Nanobody variants against the phosphocarrier protein HPr

The target is HPr, the phosphocarrier protein of the phosphotransferase system, from Leptotrichiaceae.

Target sequence: MNKIKVKVLNEQGIHARPSTKICAITNKFSGNVFFRCDGENYDAKNIMTILLIGLEKGREFEIIADSGNEKEEMDLLNSLQRLIEIEQFN

Starting nanobody, numbered sequentially along the chain: ELQLVESGGGLVQAGGSLTVSCAASGRTDSILSAGWSRQAPGKERELVAVIRRSGSTYYADTVKGRFTISRDNAKNTLYLQMNSLKPEDTAMYYCAARILGPGSKIYWGQGTQVTVSG

Backbone model:
């Protein structure tokens, strides 16, 4: 299990299109993926869950990846960090 | 503490319209966002629509242009207006809501059946 902390940087936040892009990545991962915020873990493979969280610009949250394979976990986390903080869903 | 009860499902002919409702009780002032999903027999549950506290909405491509999600804060009720219904819309429709507070959670209703005959 590995985790990283990320921050939402794009103006619109994690709305419709960003959530679709997140799920395209998380649904290819063999293990569990969670977004942790507000003291709770949310299934990041479920697009309705991501949309219900309502992660807006400026929100910080953790991404937790757990497959039992450290390389796969870190590759997933790095892909999501790039999408969220570098590409900002472009 | 939050309870969600769906209603308004039923039998409708193809091309018809139907509104399903989700009545919320309990910690209704804590609701941050709400939405609808559906599950047809033998299929996986799929997203239908979401509305956030801000009023922002999202629709699945399969229902966009035909379905409208809305809420009445005075009645603590979430609505899904379904127009131009197709047999493929036949499913159990579930509402969900996310609340603010310690152990922020997503609550689900028990569902209401919509059957489109055609």
């Amino acid at each position: 299990m590995n985790k990283i902390k990320v921050k939402v940087l794009n103006e619109q936040g994690i709305h419709a299109r960003p959530s679709t892009k997140i799920c395209a990545i998380t649904n290819k991962f063999s293990g569990n993926v969670f977004f942790r915020c507000d003291g709770e873990n949310y299934d990041a493979k479920n697009i309705m869950t991501i949309l219900l969280i309502g992660l807006e610009k400026g929100r910080e949250f953790e991404i937790i990846a757990d497959s039992g394979n450290e390389k796969e976990e870190m590759d997933l986390l790095n892909s999501l960090q790039r999408l969220i903080e570098i590409e900002q869903f472009n | 503490e939050l309870q969600l009860v769906e209603s308004g499902g039923g039998l409708v002919q193809a091309g018809g319209s139907l509104t399903v409702s989700c009545a919320a009780s309990g910690r209704t002032d804590s609701i941050l966002s709400a939405g609808w999903s559906r599950q047809a027999p033998g299929k996986e549950r799929e997203l239908v629509a979401v509305i956030r506290r801000s009023g922002s909405t999202y629709y699945a491509d399969t229902v966009k242009g035909r379905f409208t999600i809305s809420r009445d804060n005075a009645k603590n009720t979430l609505y899904l207006q379904m127009n131009s219904l197709k047999p493929e819309d036949t499913a159990m429709y579930y509402c969900a809501a996310r609340i603010l507070g310690p152990g922020s959670k997503i609550y689900w209703g028990q569902g209401t059946q919509v059957t489109v005959s055609g």

Every structure and every effect on binding described here comes from computation, not experiment.

1. The first round makes the swaps A34W/G35D/R52T/R98M in the binder. Ala34 and Gly35 graze target Leu52, and Arg52 rests on target Gly54. Arg98, in CDR3, forms a salt bridge with target Asp38 and hydrogen bonds with target Tyr42 and the Ile53 backbone. Where does the variant stand relative to the starting design? Far behind in predicted binding, so the start remains the incumbent. No reliable pose emerges. Methionine cannot reproduce arginine's polar links, which may be part of the cause.

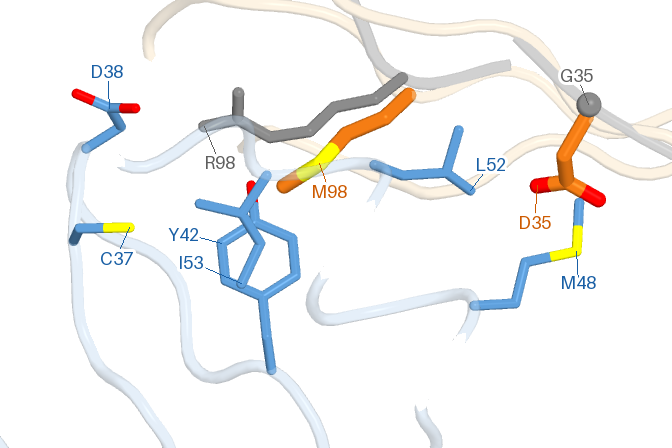
R98M and G35D on the incumbent's pose, with old side chains gray, new ones orange, and target residues including Asp38, Tyr42 and Met48 blue. Throughout, dashed lines are the polar contacts of just the one model drawn; the text follows the consensus of the predictions, so the two can differ.

2. Next comes G35E/R52W/G103N/K105Y. Gly35 lies near target Met48 and Leu52, Arg52 meets target Gly54, Gly103 brushes target Glu40, and Lys105 has no steady partner. Does the variant hold the target as well as before? No, it is predicted to hold far less well, and it cannot be placed with confidence. A charged glutamate beside two nonpolar side chains is one plausible cost.

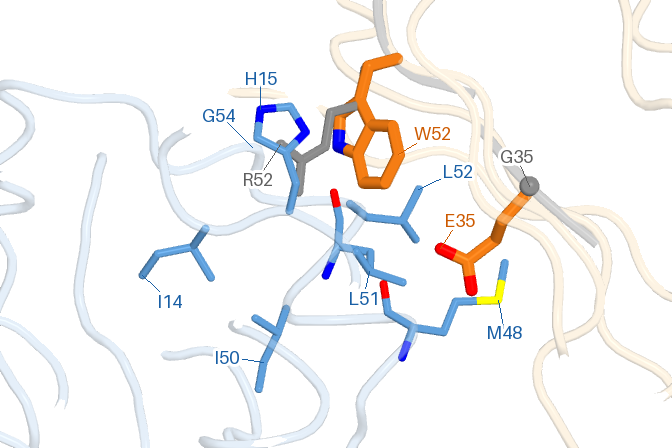
R52W and G35E on the incumbent's pose, near target His15, Met48, Leu52 and Gly54.

3. In S33V/R52Y/Y58F/R98M, both arginines change again. So do Ser33, which hydrogen bonds to the backbone of target Leu52, and Tyr58, which lies against target Ala16 and Leu51. Is the set harmful or helpful? Very harmful, by prediction, and no dependable pose is found. Valine and methionine give up polar bonds, though no swap can be blamed individually.

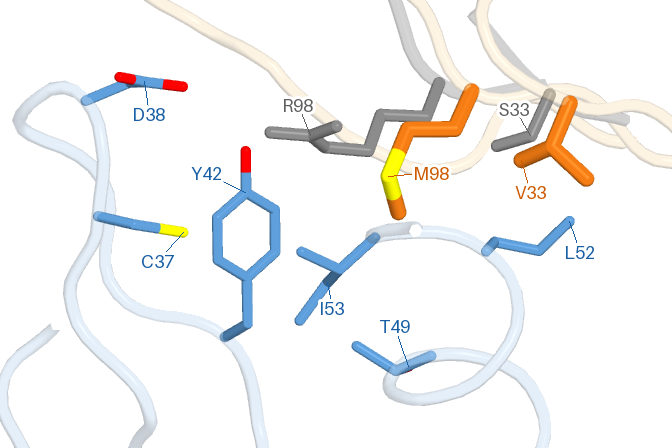
R98M and S33V beside target Asp38, Tyr42, Leu52 and Ile53.

4. R98V is tried alone. Besides its salt bridge and hydrogen bonds, Arg98 lays its long side chain against target Tyr42, Leu52 and Ile53. Does the swap weaken or strengthen the grip? It weakens the predicted grip, leaving no convincing pose. This isolates position 98: short, nonpolar valine presumably lacks both the reach and the charge to engage target Asp38.

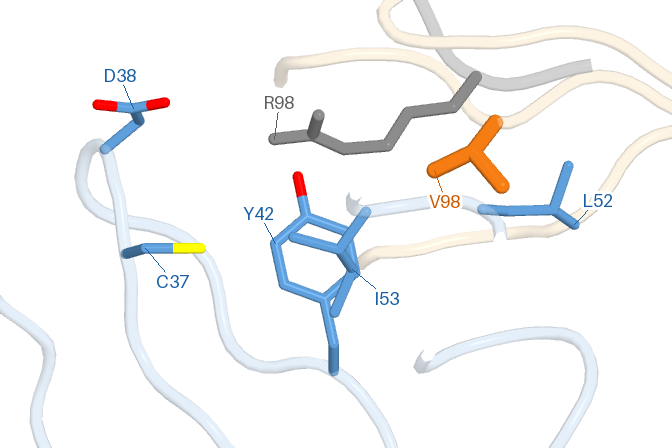
R98V beside target Asp38, Tyr42, Leu52 and Ile53.

5. R52H/R98E/G101S/S104V replaces the same two arginines, along with Gly101, which skims target Asp38, and Ser104, whose backbone bonds to target Tyr42. Is this predicted to be the better binder? No, it is predicted to be much worse, and its placement is uncertain. Glu98 would bring a negative charge toward target Asp38, probably turning attraction into repulsion.

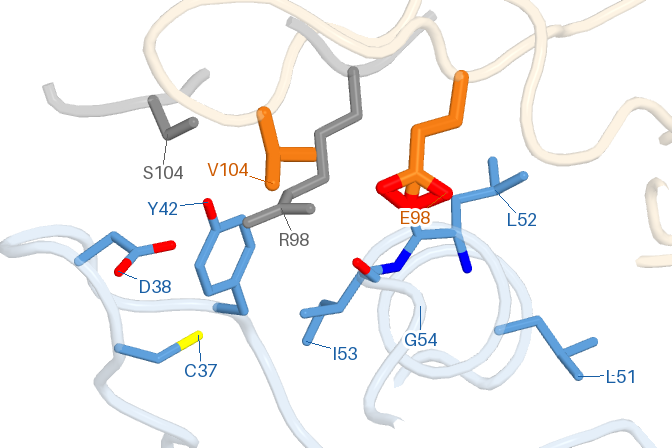
R98E and S104V with target Asp38, Tyr42 and Leu51 through Gly54.

6. G35E/V50L/A96R/R98Y alters Arg98, the partner of target Asp38, and three residues around target Met48: Val50 presses against it, while Gly35 and Ala96 just reach it. How does the variant compare with the incumbent? It falls far behind in computed binding, without a trustworthy pose. New charges near a hydrophobic patch may compound the loss of the salt bridge.

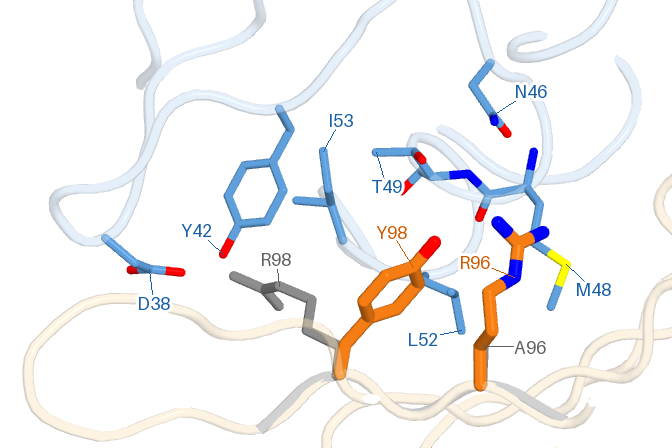
R98Y and A96R on the incumbent's pose, near target Asp38, Tyr42, Met48 and Leu52.

7. R52L changes only the CDR2 arginine that rests on target Gly54. Does the binder still hold on as well? Yes, and it is predicted to hold better, so this variant becomes the incumbent. The new leucine only grazes target Leu51 and Gly54, while the backbone of binder Gly103 gains a hydrogen bond to target Tyr42. Since leucine touches so little, the benefit may come from removing a long, charged side chain that has no salt bridge to the target.

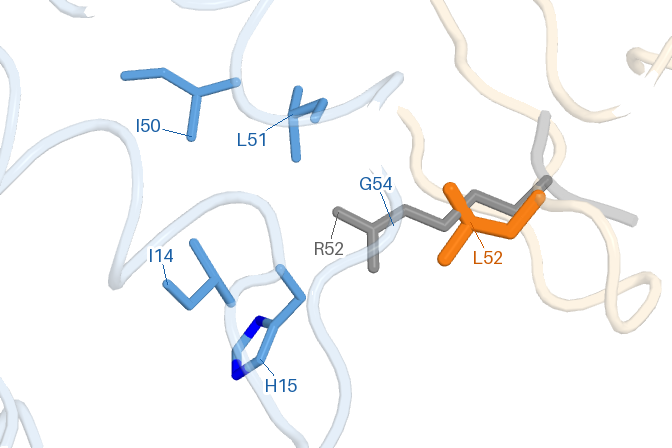
R52L near target Ile14, His15, Leu51 and Gly54.

8. S33G/G35Q/V50W/A97G is made on the new incumbent. Ser33 bonds to the backbone of target Leu52, Gly35 and Ala97 lightly touch that residue, and Val50 sits against target Met48 and Leu51. Do these swaps harm or help? They apparently do great harm to modelled binding, and no clear pose results. Glutamine and tryptophan may be too bulky to let the target helix come close.

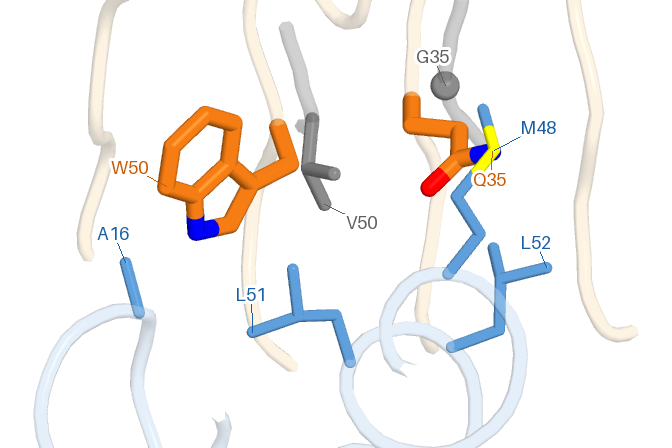
V50W and G35Q beside target Ala16, Met48, Leu51 and Leu52.

9. S33A removes the hydroxyl through which Ser33, in CDR1, bonds to the backbone of target Leu52. Is the grip weakened or strengthened? Weakened, according to the prediction. Ala33 still touches that leucine, but the pose shifts. Binder Leu47 leaves target Ile47, and Gly103 loses its bond to target Tyr42. In this setting, the hydroxyl seems to help position the binder.

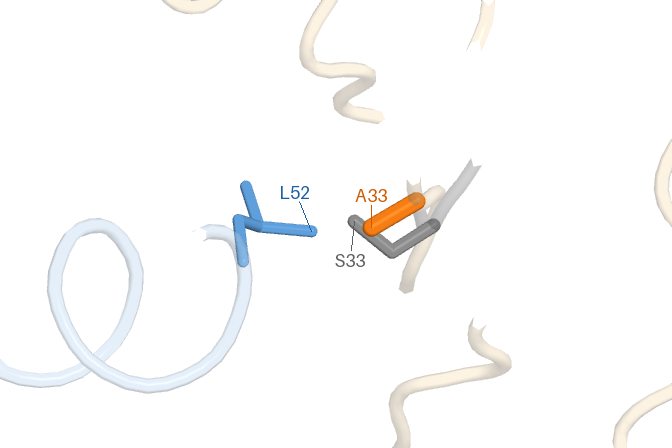
S33A beside target Leu52.

10. I106M replaces a CDR3 isoleucine nestled against target Tyr42, Thr49 and Leu52. Is the variant expected to bind better? No, it is expected to bind worse. Of those partners, Met106 keeps only Leu52. The pose moves, adding some packing elsewhere but breaking the backbone bonds from binder Gly103 and Ser104 to target Tyr42. Flexible methionine probably fills this spot less snugly than branched isoleucine.

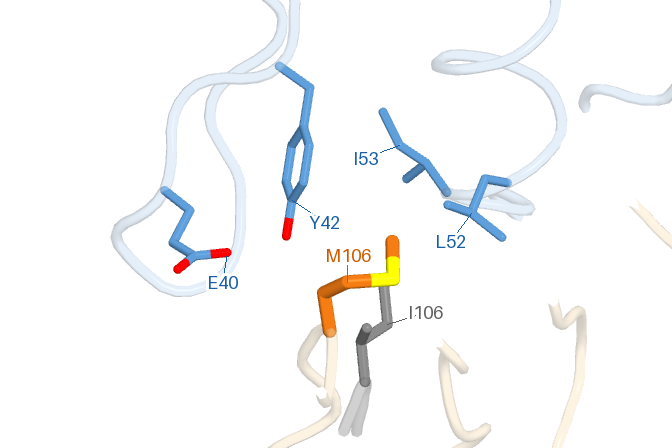
I106M with the old binder laid onto the new pose, near target Glu40, Tyr42, Leu52 and Ile53.

11. I106K puts lysine at the same site, where isoleucine meets target Tyr42, Thr49 and Leu52. Where does this leave the variant relative to the incumbent? Far behind in predicted binding, with no credible pose. Burying a charge in these largely nonpolar surroundings likely costs more than methionine's change of shape.

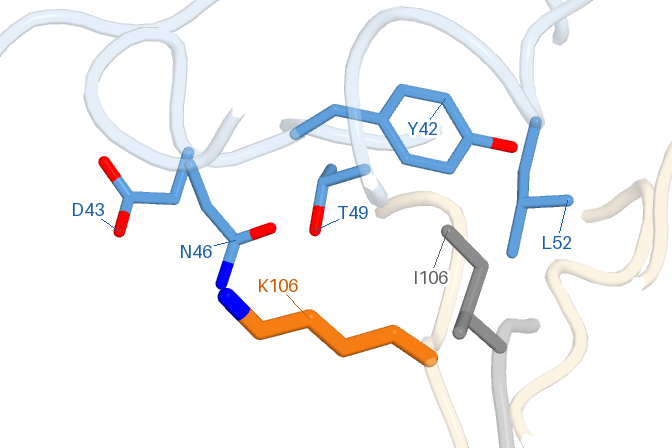
I106K on the incumbent's pose, near target Tyr42, Thr49 and Leu52.

12. In D29F/R98Y/G103R/S104V, Asp29 has no regular contact, Arg98 pairs with target Asp38, and the backbones of Gly103 and Ser104 bond to target Tyr42. Does the variant keep its hold? No, its computed hold is much poorer, and its position is unresolved. Losing Arg98 is a likely contributor, given round 4, though the other swaps could also disturb the loops.

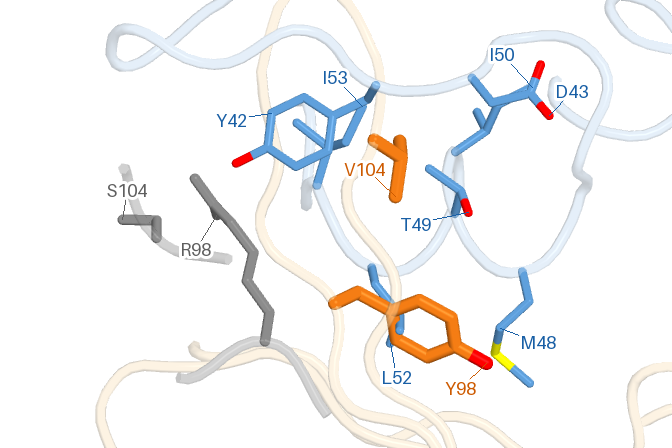
R98Y and S104V on the incumbent's pose, near target Tyr42, Thr49, Leu52 and Ile53.

13. S33A/L52Y/P102R/G103R follows. Ser33 bonds to the target Leu52 backbone, the binder's own Leu52 skims target Leu51 and Gly54, Pro102 has no steady partner, and Gly103 bonds to target Tyr42. Is the combination harmful or helpful? Harmful, the prediction suggests. In a shifted pose, Tyr52 lies against target His15, Leu51 and Gly54 and bonds to the Leu51 backbone, while the new arginines hardly reach the target. Binder Ser54 gains a bond to target Glu56, but the Ser33 bond and some packing by binder Leu47 and Val50 disappear. These losses may outweigh the gains.

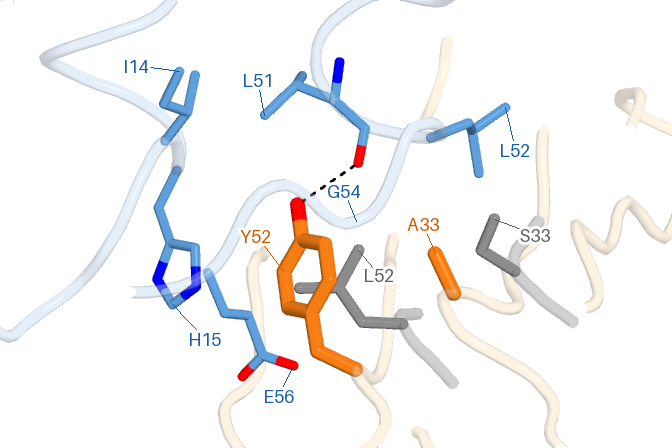
L52Y and S33A with target His15, Leu51, Leu52, Gly54 and Glu56.

14. L52Q/Y58Q/G101S/G103R again changes binder Leu52, near target Leu51, and Gly103, bonded to target Tyr42. Tyr58 rests on target Ala16, and Gly101 has no lasting contact. Does this weaken or strengthen the grip? It strengthens the predicted grip, and all four swaps carry forward. Gln52 bonds to the backbone of target Leu51, and Gln58 meets target His15 and bonds to the Ala16 backbone. Arg103 leans on target Glu40, while Ser101 stays free. Glutamine amides suit exposed backbone groups, which may explain the gain, although no swap is isolated.

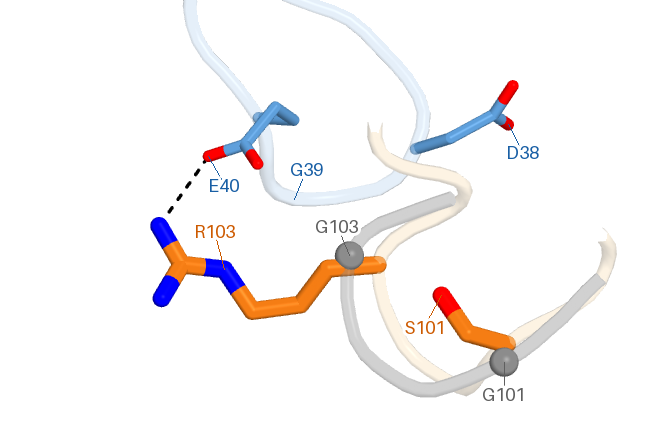
G103R and G101S beside target Asp38, Gly39 and Glu40.

15. In A34P/G35T/P102E/K105Y, Ala34 and Gly35 just reach target Leu52, Pro102 has no settled partner, and Lys105 now touches target Glu40. Is this the better binder by prediction? No, it is far worse, and no secure pose is obtained. Proline may distort the binder's strand, and threonine may crowd the space that glycine leaves open.

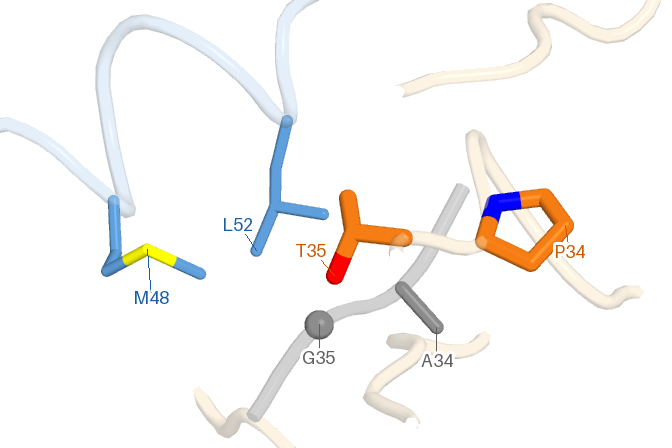
G35T and A34P beside target Met48 and Leu52.

16. S33R/Q58L/A97W/R98Y replaces Ser33, Gln58 and Arg98, which bond to the target backbone at Leu52, Ala16 and Ile53 respectively, and Ala97, which brushes target Leu52. Where does it stand against the incumbent? Far behind in modelled binding, with no reliable placement. Lost polar links and added bulk at two small positions are both plausible causes.

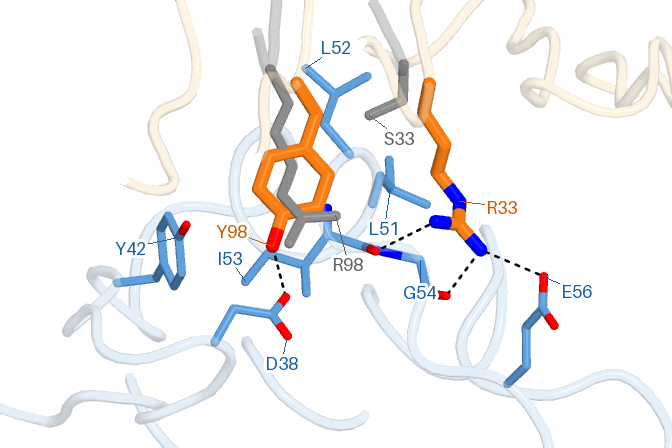
R98Y and S33R with target Asp38, Tyr42, Leu52, Ile53 and Glu56.

17. S33I/V50L/Q58T/R98F changes the same three hydrogen-bonding residues, plus Val50, which contacts target Met48 and Leu51. Does the binder hold on as well as before? No, it is expected to hold far less well, and its pose is uncertain. Larger hydrophobic side chains seem unable to make up for the missing salt bridge and hydrogen bonds.

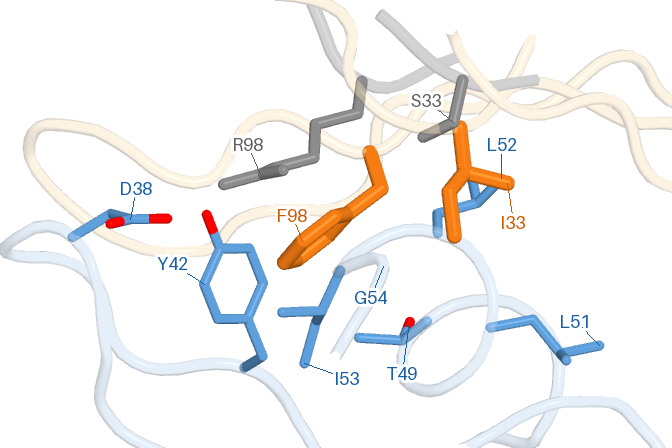
R98F and S33I on the incumbent's pose, near target Asp38, Tyr42, Leu52 and Ile53.

18. In S33A/Q58Y/L100F/R103G, Ser33 bonds to the target Leu52 backbone, Gln58 engages target His15 and Ala16, Leu100 has no steady contact, and Arg103 touches target Glu40. Are the swaps harmful or helpful? Helpful, by prediction, and the variant becomes the incumbent. The pose shifts, with Ala33 still against target Leu52. Tyr58 covers target Ala16, Ile47, Met48 and Leu51, Phe100 meets target Arg59, and Gly103 bonds backbone to backbone with target Asp38. Binder Gln52 adds a bond to the target Ile14 backbone, and Arg53 gains a salt bridge with target Glu56, though a few other contacts lapse. S33A alone loses in round 9, so the new arrangement probably offsets or removes its cost.

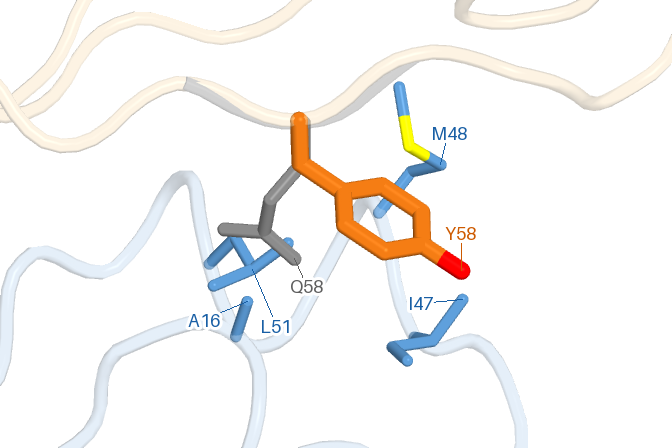
Q58Y with the old binder laid onto the new pose, near target Ala16, Ile47, Met48 and Leu51.

19. In A33S/R53Y/S56L/I106L, Ala33 rests on target Leu52, Arg53 pairs with target Glu56, Ser56 grazes target His15, and Ile106 sits against target Tyr42 and Leu52. Is the variant predicted to bind better? No, it is predicted to bind far worse. Ser33 regains its backbone bond and Leu106 keeps both partners, but Tyr53 and Leu56 find no steady contact. Gln52 loses its bond to target Ile14, Arg98 its bond to target Tyr42, and Tyr58 its contact with target Ile47. The missing Glu56 salt bridge may matter, but its share is unknown.

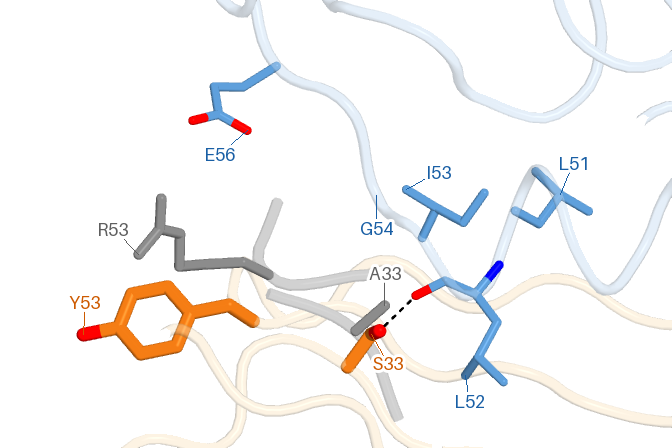
A33S and R53Y beside target Leu51 through Gly54 and Glu56.

The best design overall comes from round 18. It differs from the start by S33A/R52Q/L100F/G101S and is predicted to bind far better, with moderate confidence in the modelled interface.

Final sequence: ELQLVESGGGLVQAGGSLTVSCAASGRTDSILAAGWSRQAPGKERELVAVIQRSGSTYYADTVKGRFTISRDNAKNTLYLQMNSLKPEDTAMYYCAARIFSPGSKIYWGQGTQVTVSG

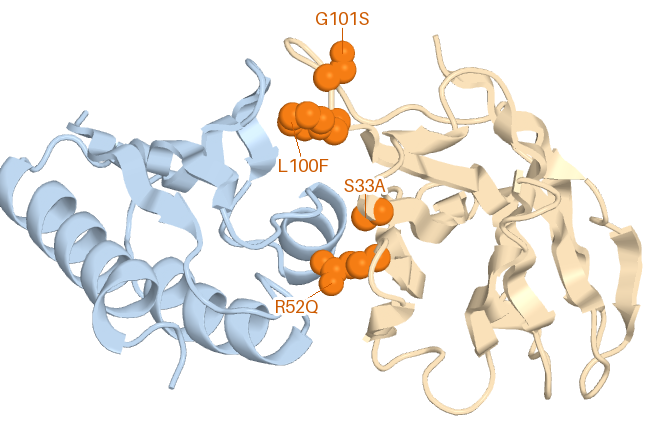
The whole final complex, with the target pale blue, the binder pale orange, and side chains that differ from the start as orange spheres.

The predictions favor a binder that covers the target's hydrophobic helix at Met48, Leu51 and Leu52 with nonpolar or aromatic side chains, here Leu47, Val50, Tyr58 and Ile106. Around that patch, they favor arginines facing acidic residues: Arg98 with target Asp38 and, less certainly, Arg53 with target Glu56. Single swaps give the clearest support for keeping Arg98 and Ile106.

At binder position 52, leucine is preferred to arginine, and the best design uses another neutral residue, glutamine, to reach the target backbone. Phe100 and Gly103 add contacts at the edge, though their value is seen only in combination. Position 33 does best when small, with the choice of serine or alanine apparently depending on the other swaps.

The predictions disfavor replacing Arg98 and putting methionine or, especially, lysine at 106. Every variant that adds bulk or charge at binder Gly35 also fares badly, always alongside other swaps, which suggests leaving room there for the target helix.